The target was the DNA binding HTH domain-containing protein from Sorangium cellulosum.

Target sequence: MGGMGETSPGRAPPPPPPSSDRRVETSLDAHKASERERILVALSSCNWNRVKAAQVVGLPRRTFYRRLKEYGIQ

Starting minibinder sequence: SPSADELLARIDAAAERGDEDEIIRLMDEVVAVDPERFDKDYASMMEAIEKYMGGTPAGERAMRRLDENVTRANEEIERRAAAQ

Every structure and outcome described here came from computational prediction, and none was measured in a laboratory.

## Variant 1: Tyr42→Gln

The mutation Tyr42→Gln ranked far lower than the starting design. Tyr42, on the binder's third helix, had rested against the target's Arg61, Arg62 and Tyr65, and with glutamine there the binder could not be placed reliably. An aromatic ring offers a broad face to arginines and other rings, which a narrower, flexible amide probably could not replace. The starting sequence remained the working design.

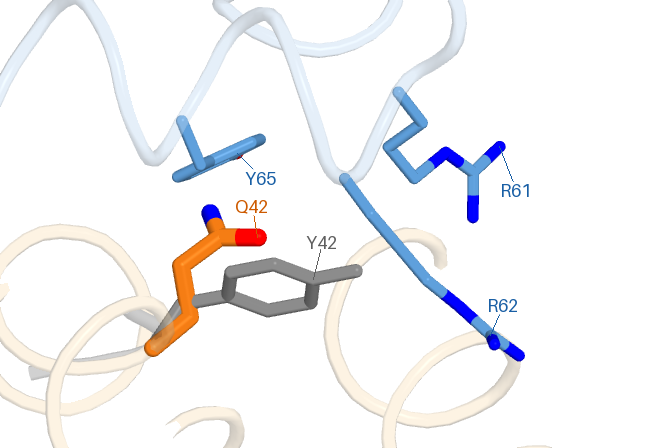
Tyr42→Gln laid onto the earlier pose, with the old side chain in gray, the new one in orange and the target's Arg61, Arg62 and Tyr65 in blue. These views use one predicted model apiece and draw its polar contacts as dashes; some don't hold up in repeat predictions, and the text doesn't count them.

## Variant 2: Arg64→Trp

Arg64→Trp left the ranking about where it was. The binder's Arg64, on the fourth helix, had only grazed the target's Arg62, and tryptophan made no consistent contact with the target. The position seemed too peripheral for even a large change in chemistry to matter, and the mutation was not kept.

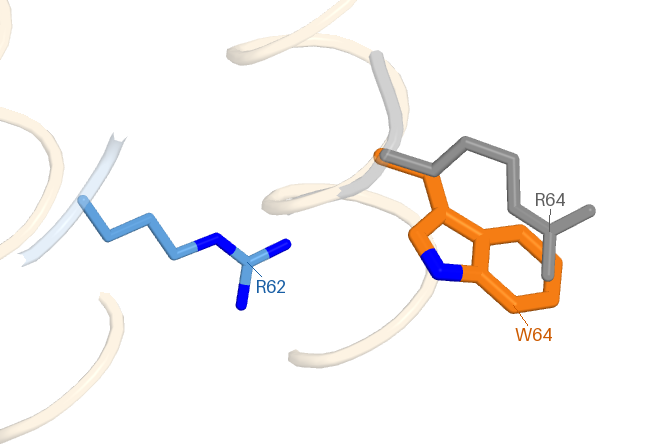
Arg64→Trp near the target's Arg62.

## Variant 3: Ser44→Asn

Ser44→Asn was computed to be favorable, and this variant became the working design. On the third helix, both the old serine and the new asparagine formed a hydrogen bond with the target's Lys69. The neighboring binder residue Ala43 meanwhile lost its contact with the target's Tyr65. An amide oxygen is a reasonable partner for lysine, but with no new interaction appearing, the contacts did not explain the gain.

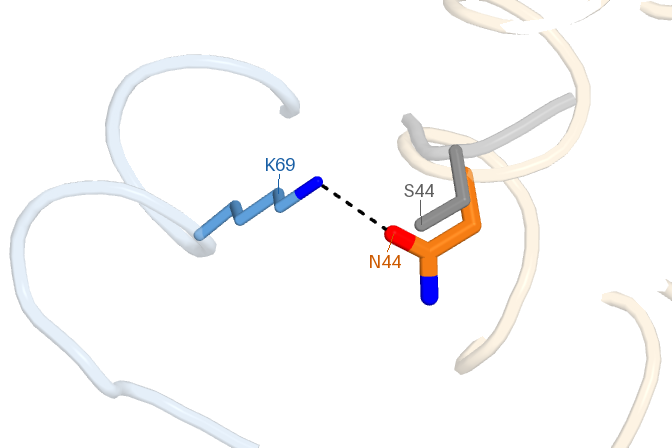
Ser44→Asn beside the target's Lys69.

## Variant 4: Asp39→Leu

With Asp39→Leu, the binder ranked far lower than the working design. Asp39, on the third helix, had formed a salt bridge with the target's Arg50 while also touching and hydrogen bonding to its Tyr65. The leucine variant had no dependable predicted pose. Leucine is similar in shape to aspartate but has neither charge nor hydrogen-bonding atoms in its side chain, so the lost polar interactions were the likely cause. Asp39 stayed.

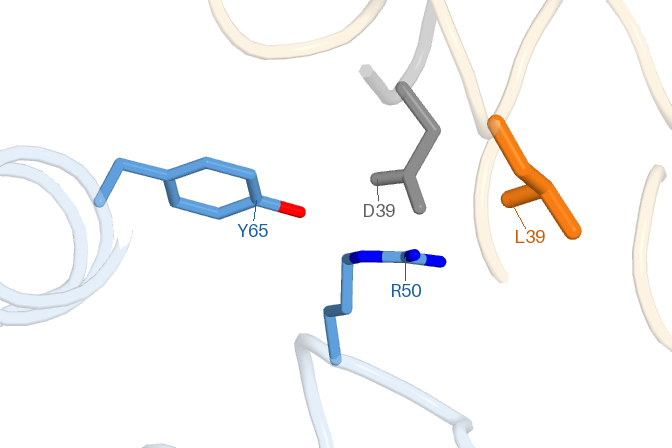
Asp39→Leu with the target's Arg50 and Tyr65.

## Variant 5: Val70→Glu

Val70→Glu was computed to be strongly unfavorable and was discarded. Valine, on the fourth helix, had nestled against the target's Arg61 and Tyr65. Glutamate still touched Arg61 but met Tyr65 through a hydrogen bond instead, and the binder's Asn74 lost its own bond to that tyrosine. A nearby arginine might seem to invite an acid, yet no salt bridge formed. The likely cost was placing a charge where nonpolar packing had been.

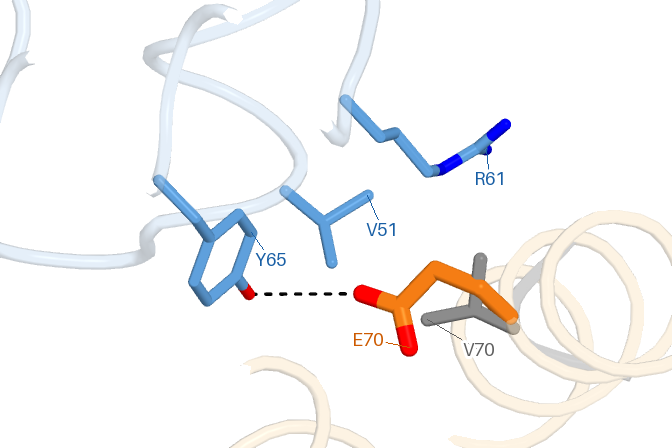
Val70→Glu, with the old binder laid onto the new pose, among the target's Val51, Arg61 and Tyr65.

## Variant 6: Glu78→Arg

The ranking hardly moved with Glu78→Arg. Glu78, late in the fourth helix, had touched and hydrogen bonded to the target's Asn49 and formed a salt bridge with its Lys52. Arginine held no lasting contact, while the binder's Asp39 gained some packing against the target's Arg50. That a charge reversal passed so quietly suggested that these interactions at the rim contributed little. The working design kept Glu78.

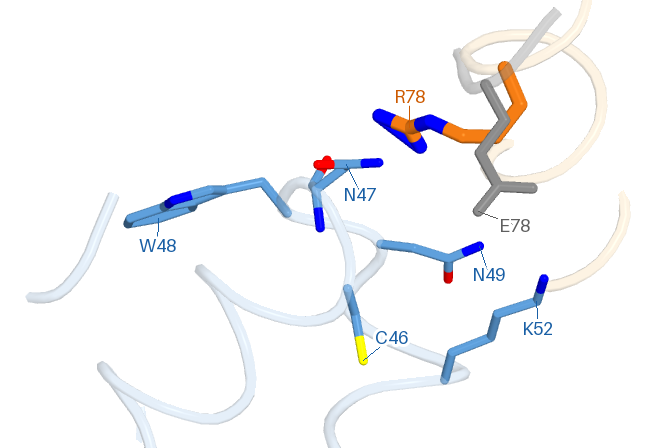
Glu78→Arg near the target's Asn49 and Lys52.

## Variant 7: Glu60→Asp

Glu60→Asp ranked about level with the working design. The binder's Glu60, on the fourth helix, had just brushed the target's Arg62, and the shorter aspartate had no regular partner on the target. The mutation preserved the charge and gave up only a marginal contact, which probably accounted for the neutral result. It was not carried forward.

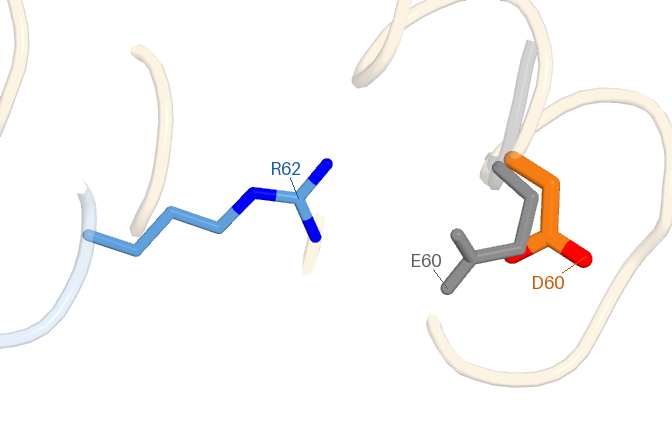
Glu60→Asp near the target's Arg62.

## Variant 8: Ala43→Trp

A large drop in rank followed Ala43→Trp. Alanine, on the third helix, had sat against the target's Lys69. Tryptophan spread across the target's Tyr65, Arg66 and Lys69, and the binder's Asn44 lost its hydrogen bond to Lys69. Touching more of the target did not make a better design: the bulky ring probably crowded a place where the helices needed to lie close. Alanine was retained.

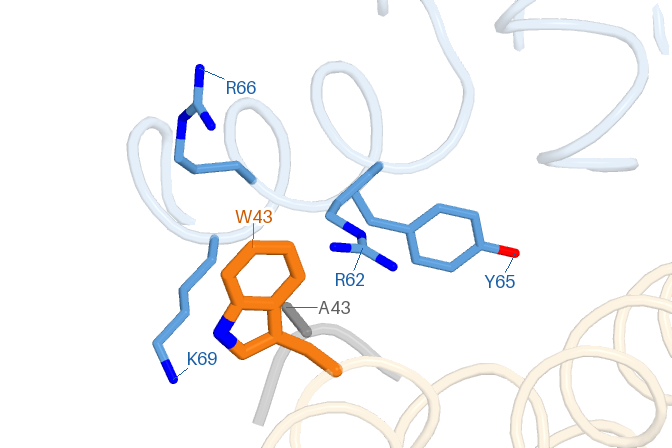
Ala43→Trp against the target's Tyr65, Arg66 and Lys69.

## Variant 9: Asn74→Lys

Asn74→Lys ranked far lower. From the fourth helix, Asn74 had lain against the target's Asn49 and Val51 and hydrogen bonded to Tyr65 and the backbone of Arg50. With lysine, the prediction did not settle on a trustworthy arrangement. A compact amide can both donate and accept hydrogen bonds, whereas lysine only donates, and its length and positive charge may have fitted poorly beside a basic surface. The mutation was dropped.

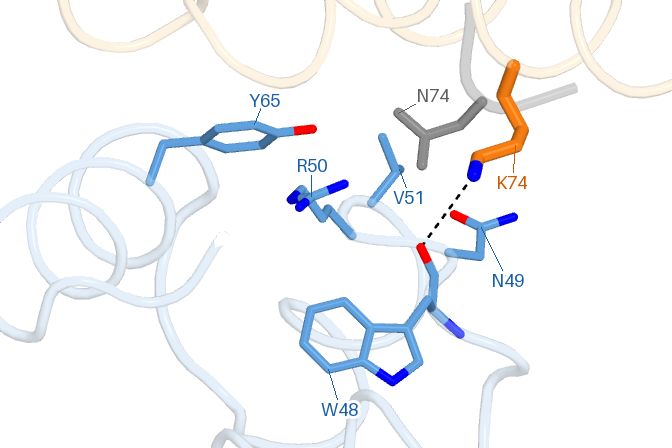
Asn74→Lys with the target's Asn49, Arg50, Val51 and Tyr65.

## Variant 10: Asn44→Gly

Asn44→Gly was computed to be roughly neutral. The hydrogen bond from the binder's Asn44 to the target's Lys69 disappeared, and glycine made only glancing contact with that residue. The bond therefore appeared dispensable, and it was unlikely to be the reason asparagine had outranked serine. Asn44 remained in the working design.

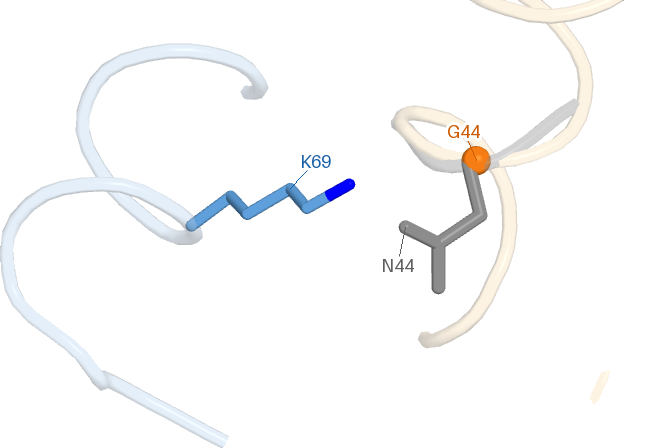
Asn44→Gly beside the target's Lys69.

## Variant 11: Asp67→Glu

The mutation Asp67→Glu was computed to be highly unfavorable. Asp67, on the fourth helix, had made a backbone hydrogen bond with the target's Arg61 and a salt bridge with Arg62. Glutamate preserved both and also pressed against Arg62, while the binder's Tyr42 lost its contact with that arginine. The extra methylene may have disturbed the fit around Arg62, although the contact changes were modest for so large a fall. Aspartate was kept.

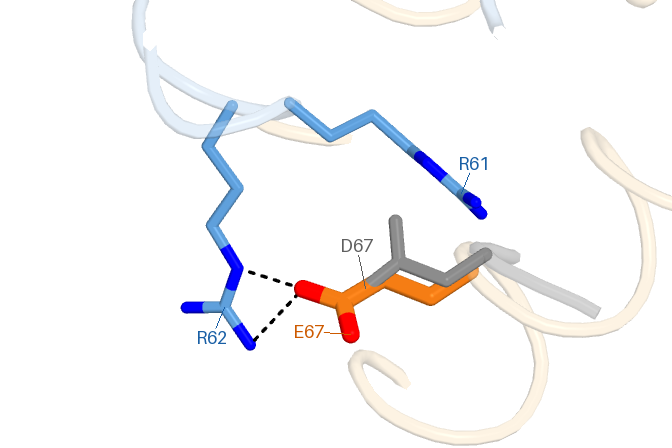
Asp67→Glu with the target's Arg61 and Arg62.

## Variant 12: Glu50→Ala

Glu50→Ala ranked well below the working design, a large loss. Glu50, on the third helix, had formed a salt bridge with the target's Arg66, and the alanine variant could not be positioned with confidence. Alanine suits a helix well, so the missing acidic side chain was a likelier cause than damage to the fold. The working design was unchanged.

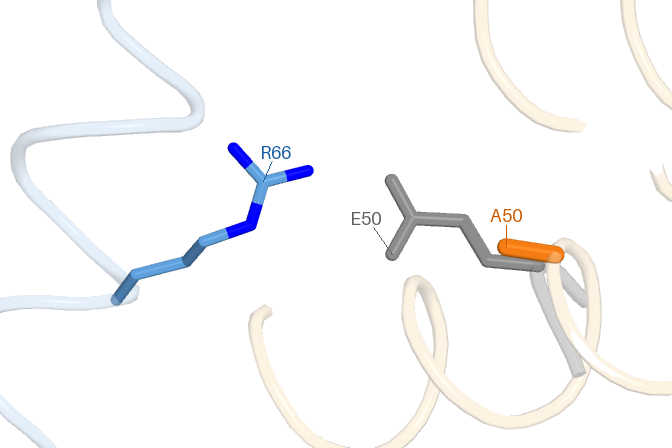
Glu50→Ala laid onto the earlier pose, opposite the target's Arg66.

## Variant 13: Tyr42→Arg

Tyr42→Arg was computed to be very unfavorable and was set aside. In the working design, the binder's Tyr42 lay against the target's Arg62 and Tyr65; with arginine, the binding pose became uncertain. Arginine has a flat end capable of stacking, but it also brought positive charge toward a cluster of target arginines. Together with the glutamine result, this pointed to a need for the aromatic ring.

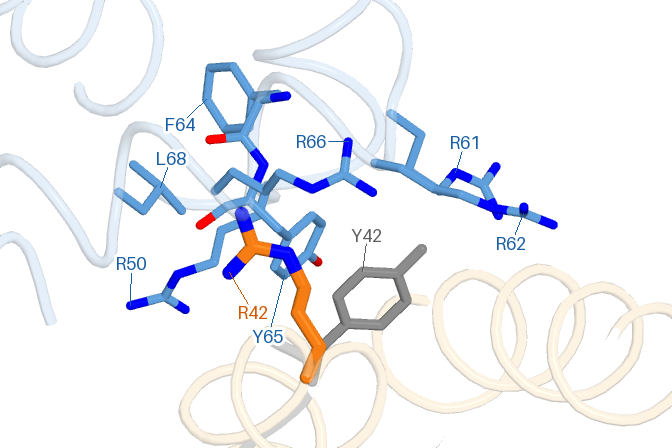
Tyr42→Arg laid onto the earlier pose, with target residues including Arg61, Arg62, Tyr65 and Arg66.

## Variant 14: Glu50→Leu

The variant carrying Glu50→Leu ranked far lower and was not adopted. Leucine could not reproduce the salt bridge between the binder's Glu50 and the target's Arg66, and no convincing pose emerged. Since a larger nonpolar side chain did not rescue what alanine had lost, the position appeared to depend on the carboxylate more than on bulk.

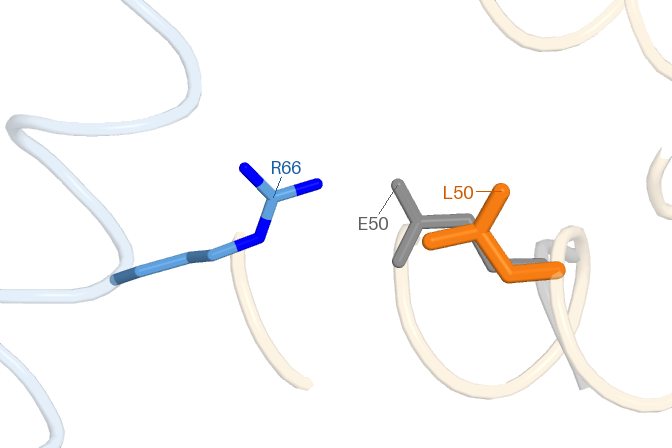
Glu50→Leu laid onto the earlier pose, opposite the target's Arg66.

## Variant 15: Val70→Leu

Val70→Leu ranked higher and joined Asn44 in the working design. Leucine kept valine's packing against the target's Arg61 and Tyr65 and reached Val51 as well. The binder's Ala43 regained contact with Tyr65. Its Asn74 exchanged packing on the target's Asn49 for a hydrogen bond to it, and gave up its bonds to Tyr65 and the Arg50 backbone.

A slightly longer nonpolar side chain probably filled this patch more completely. Asn74's bond to Tyr65 had also vanished with Val70→Glu, so that loss alone was unlikely to explain the glutamate result.

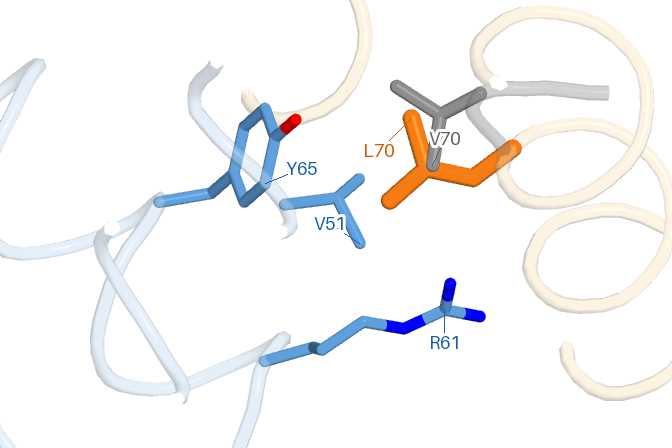
Val70→Leu among the target's Val51, Arg61 and Tyr65.

## Variant 16: Met63→Tyr

Met63→Tyr was computed to be unfavorable. On the fourth helix, methionine and tyrosine each leaned on the target's Arg62, and in the variant the binder's Asp67 also packed against it. No contact was lost, leaving the decline without a clear explanation. Flexible methionine may simply have conformed to the arginine better than a rigid ring. Met63 stayed in place.

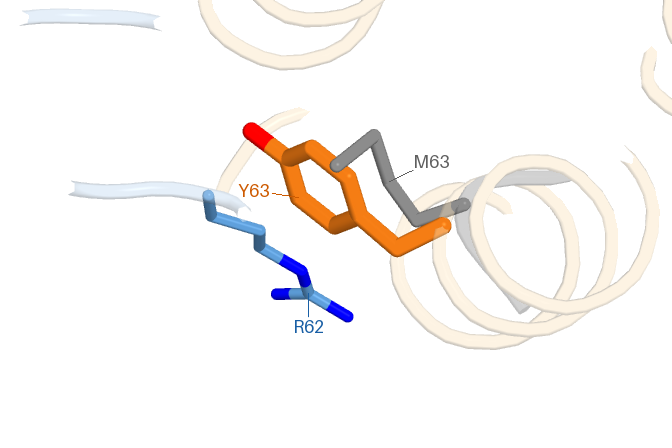
Met63→Tyr against the target's Arg62.

## Variant 17: Leu70→Tyr

With Leu70→Tyr, the design ranked far lower. Tyrosine touched the target's Val51, Arg61 and Tyr65, as leucine had, and added a hydrogen bond to Tyr65. The binder's Tyr42 gained contact with Arg61, while its Asn74 lost the bond to the target's Asn49. The ring and hydroxyl were probably too bulky or too polar for this patch. As with glutamate here, a new bond to Tyr65 did not bring a better rank, and leucine was retained.

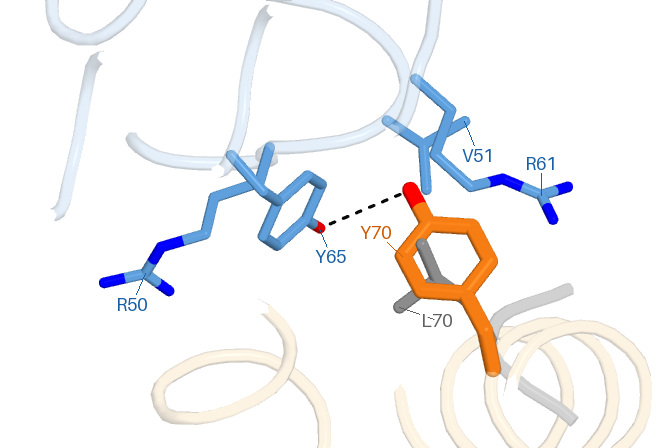
Leu70→Tyr with the target's Arg50, Val51, Arg61 and Tyr65.

## The final design and the target's preferences

The best design overall carried Ser44→Asn + Val70→Leu. It ranked far higher than the starting design, and its interface was predicted with confidence.

Final sequence: SPSADELLARIDAAAERGDEDEIIRLMDEVVAVDPERFDKDYANMMEAIEKYMGGTPAGERAMRRLDENLTRANEEIERRAAAQ

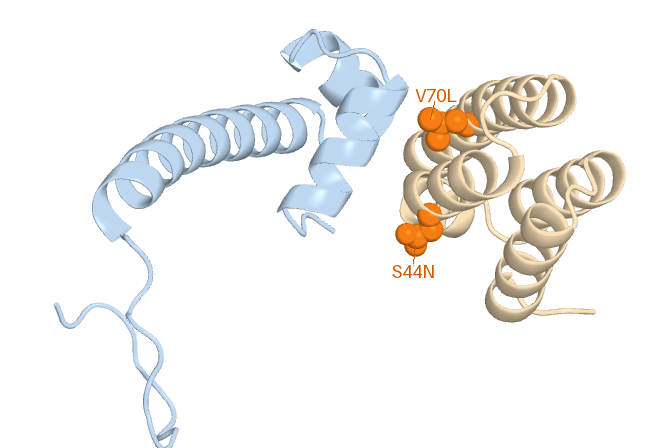
The final complex, with the target in pale blue, the binder in pale orange and the side chains at the mutated positions 44 and 70 as orange spheres.

The predictions favored a binder that met this target's basic surface with well-placed acids on its third and fourth helices. Asp39 paired with the target's Arg50, Glu50 with Arg66, and Asp67 with Arg62. Nonpolar replacements at positions 39 and 50 were strongly disfavored, and at position 67 even a slightly longer acid was costly.

Among these charge pairs, the predictions favored close packing around the target's Val51, Arg61, Arg62 and Tyr65. That meant aromatic tyrosine at binder position 42, medium-sized aliphatic leucine at 70, small alanine at 43, flexible methionine at 63 and a compact amide at 74. Asparagine outranked serine at 44, though glycine did about as well, and positions 60, 64 and 78 tolerated the substitutions tried. Met46, Glu47 and Thr71 also contacted the target but were never varied.

The changes to avoid, by these predictions, were positive charge at 42 or 74, loss of the ring at 42, an acid at 70, and large rings at 43, 63 or 70. The fit and chemistry of each side chain appeared to matter more than adding contacts.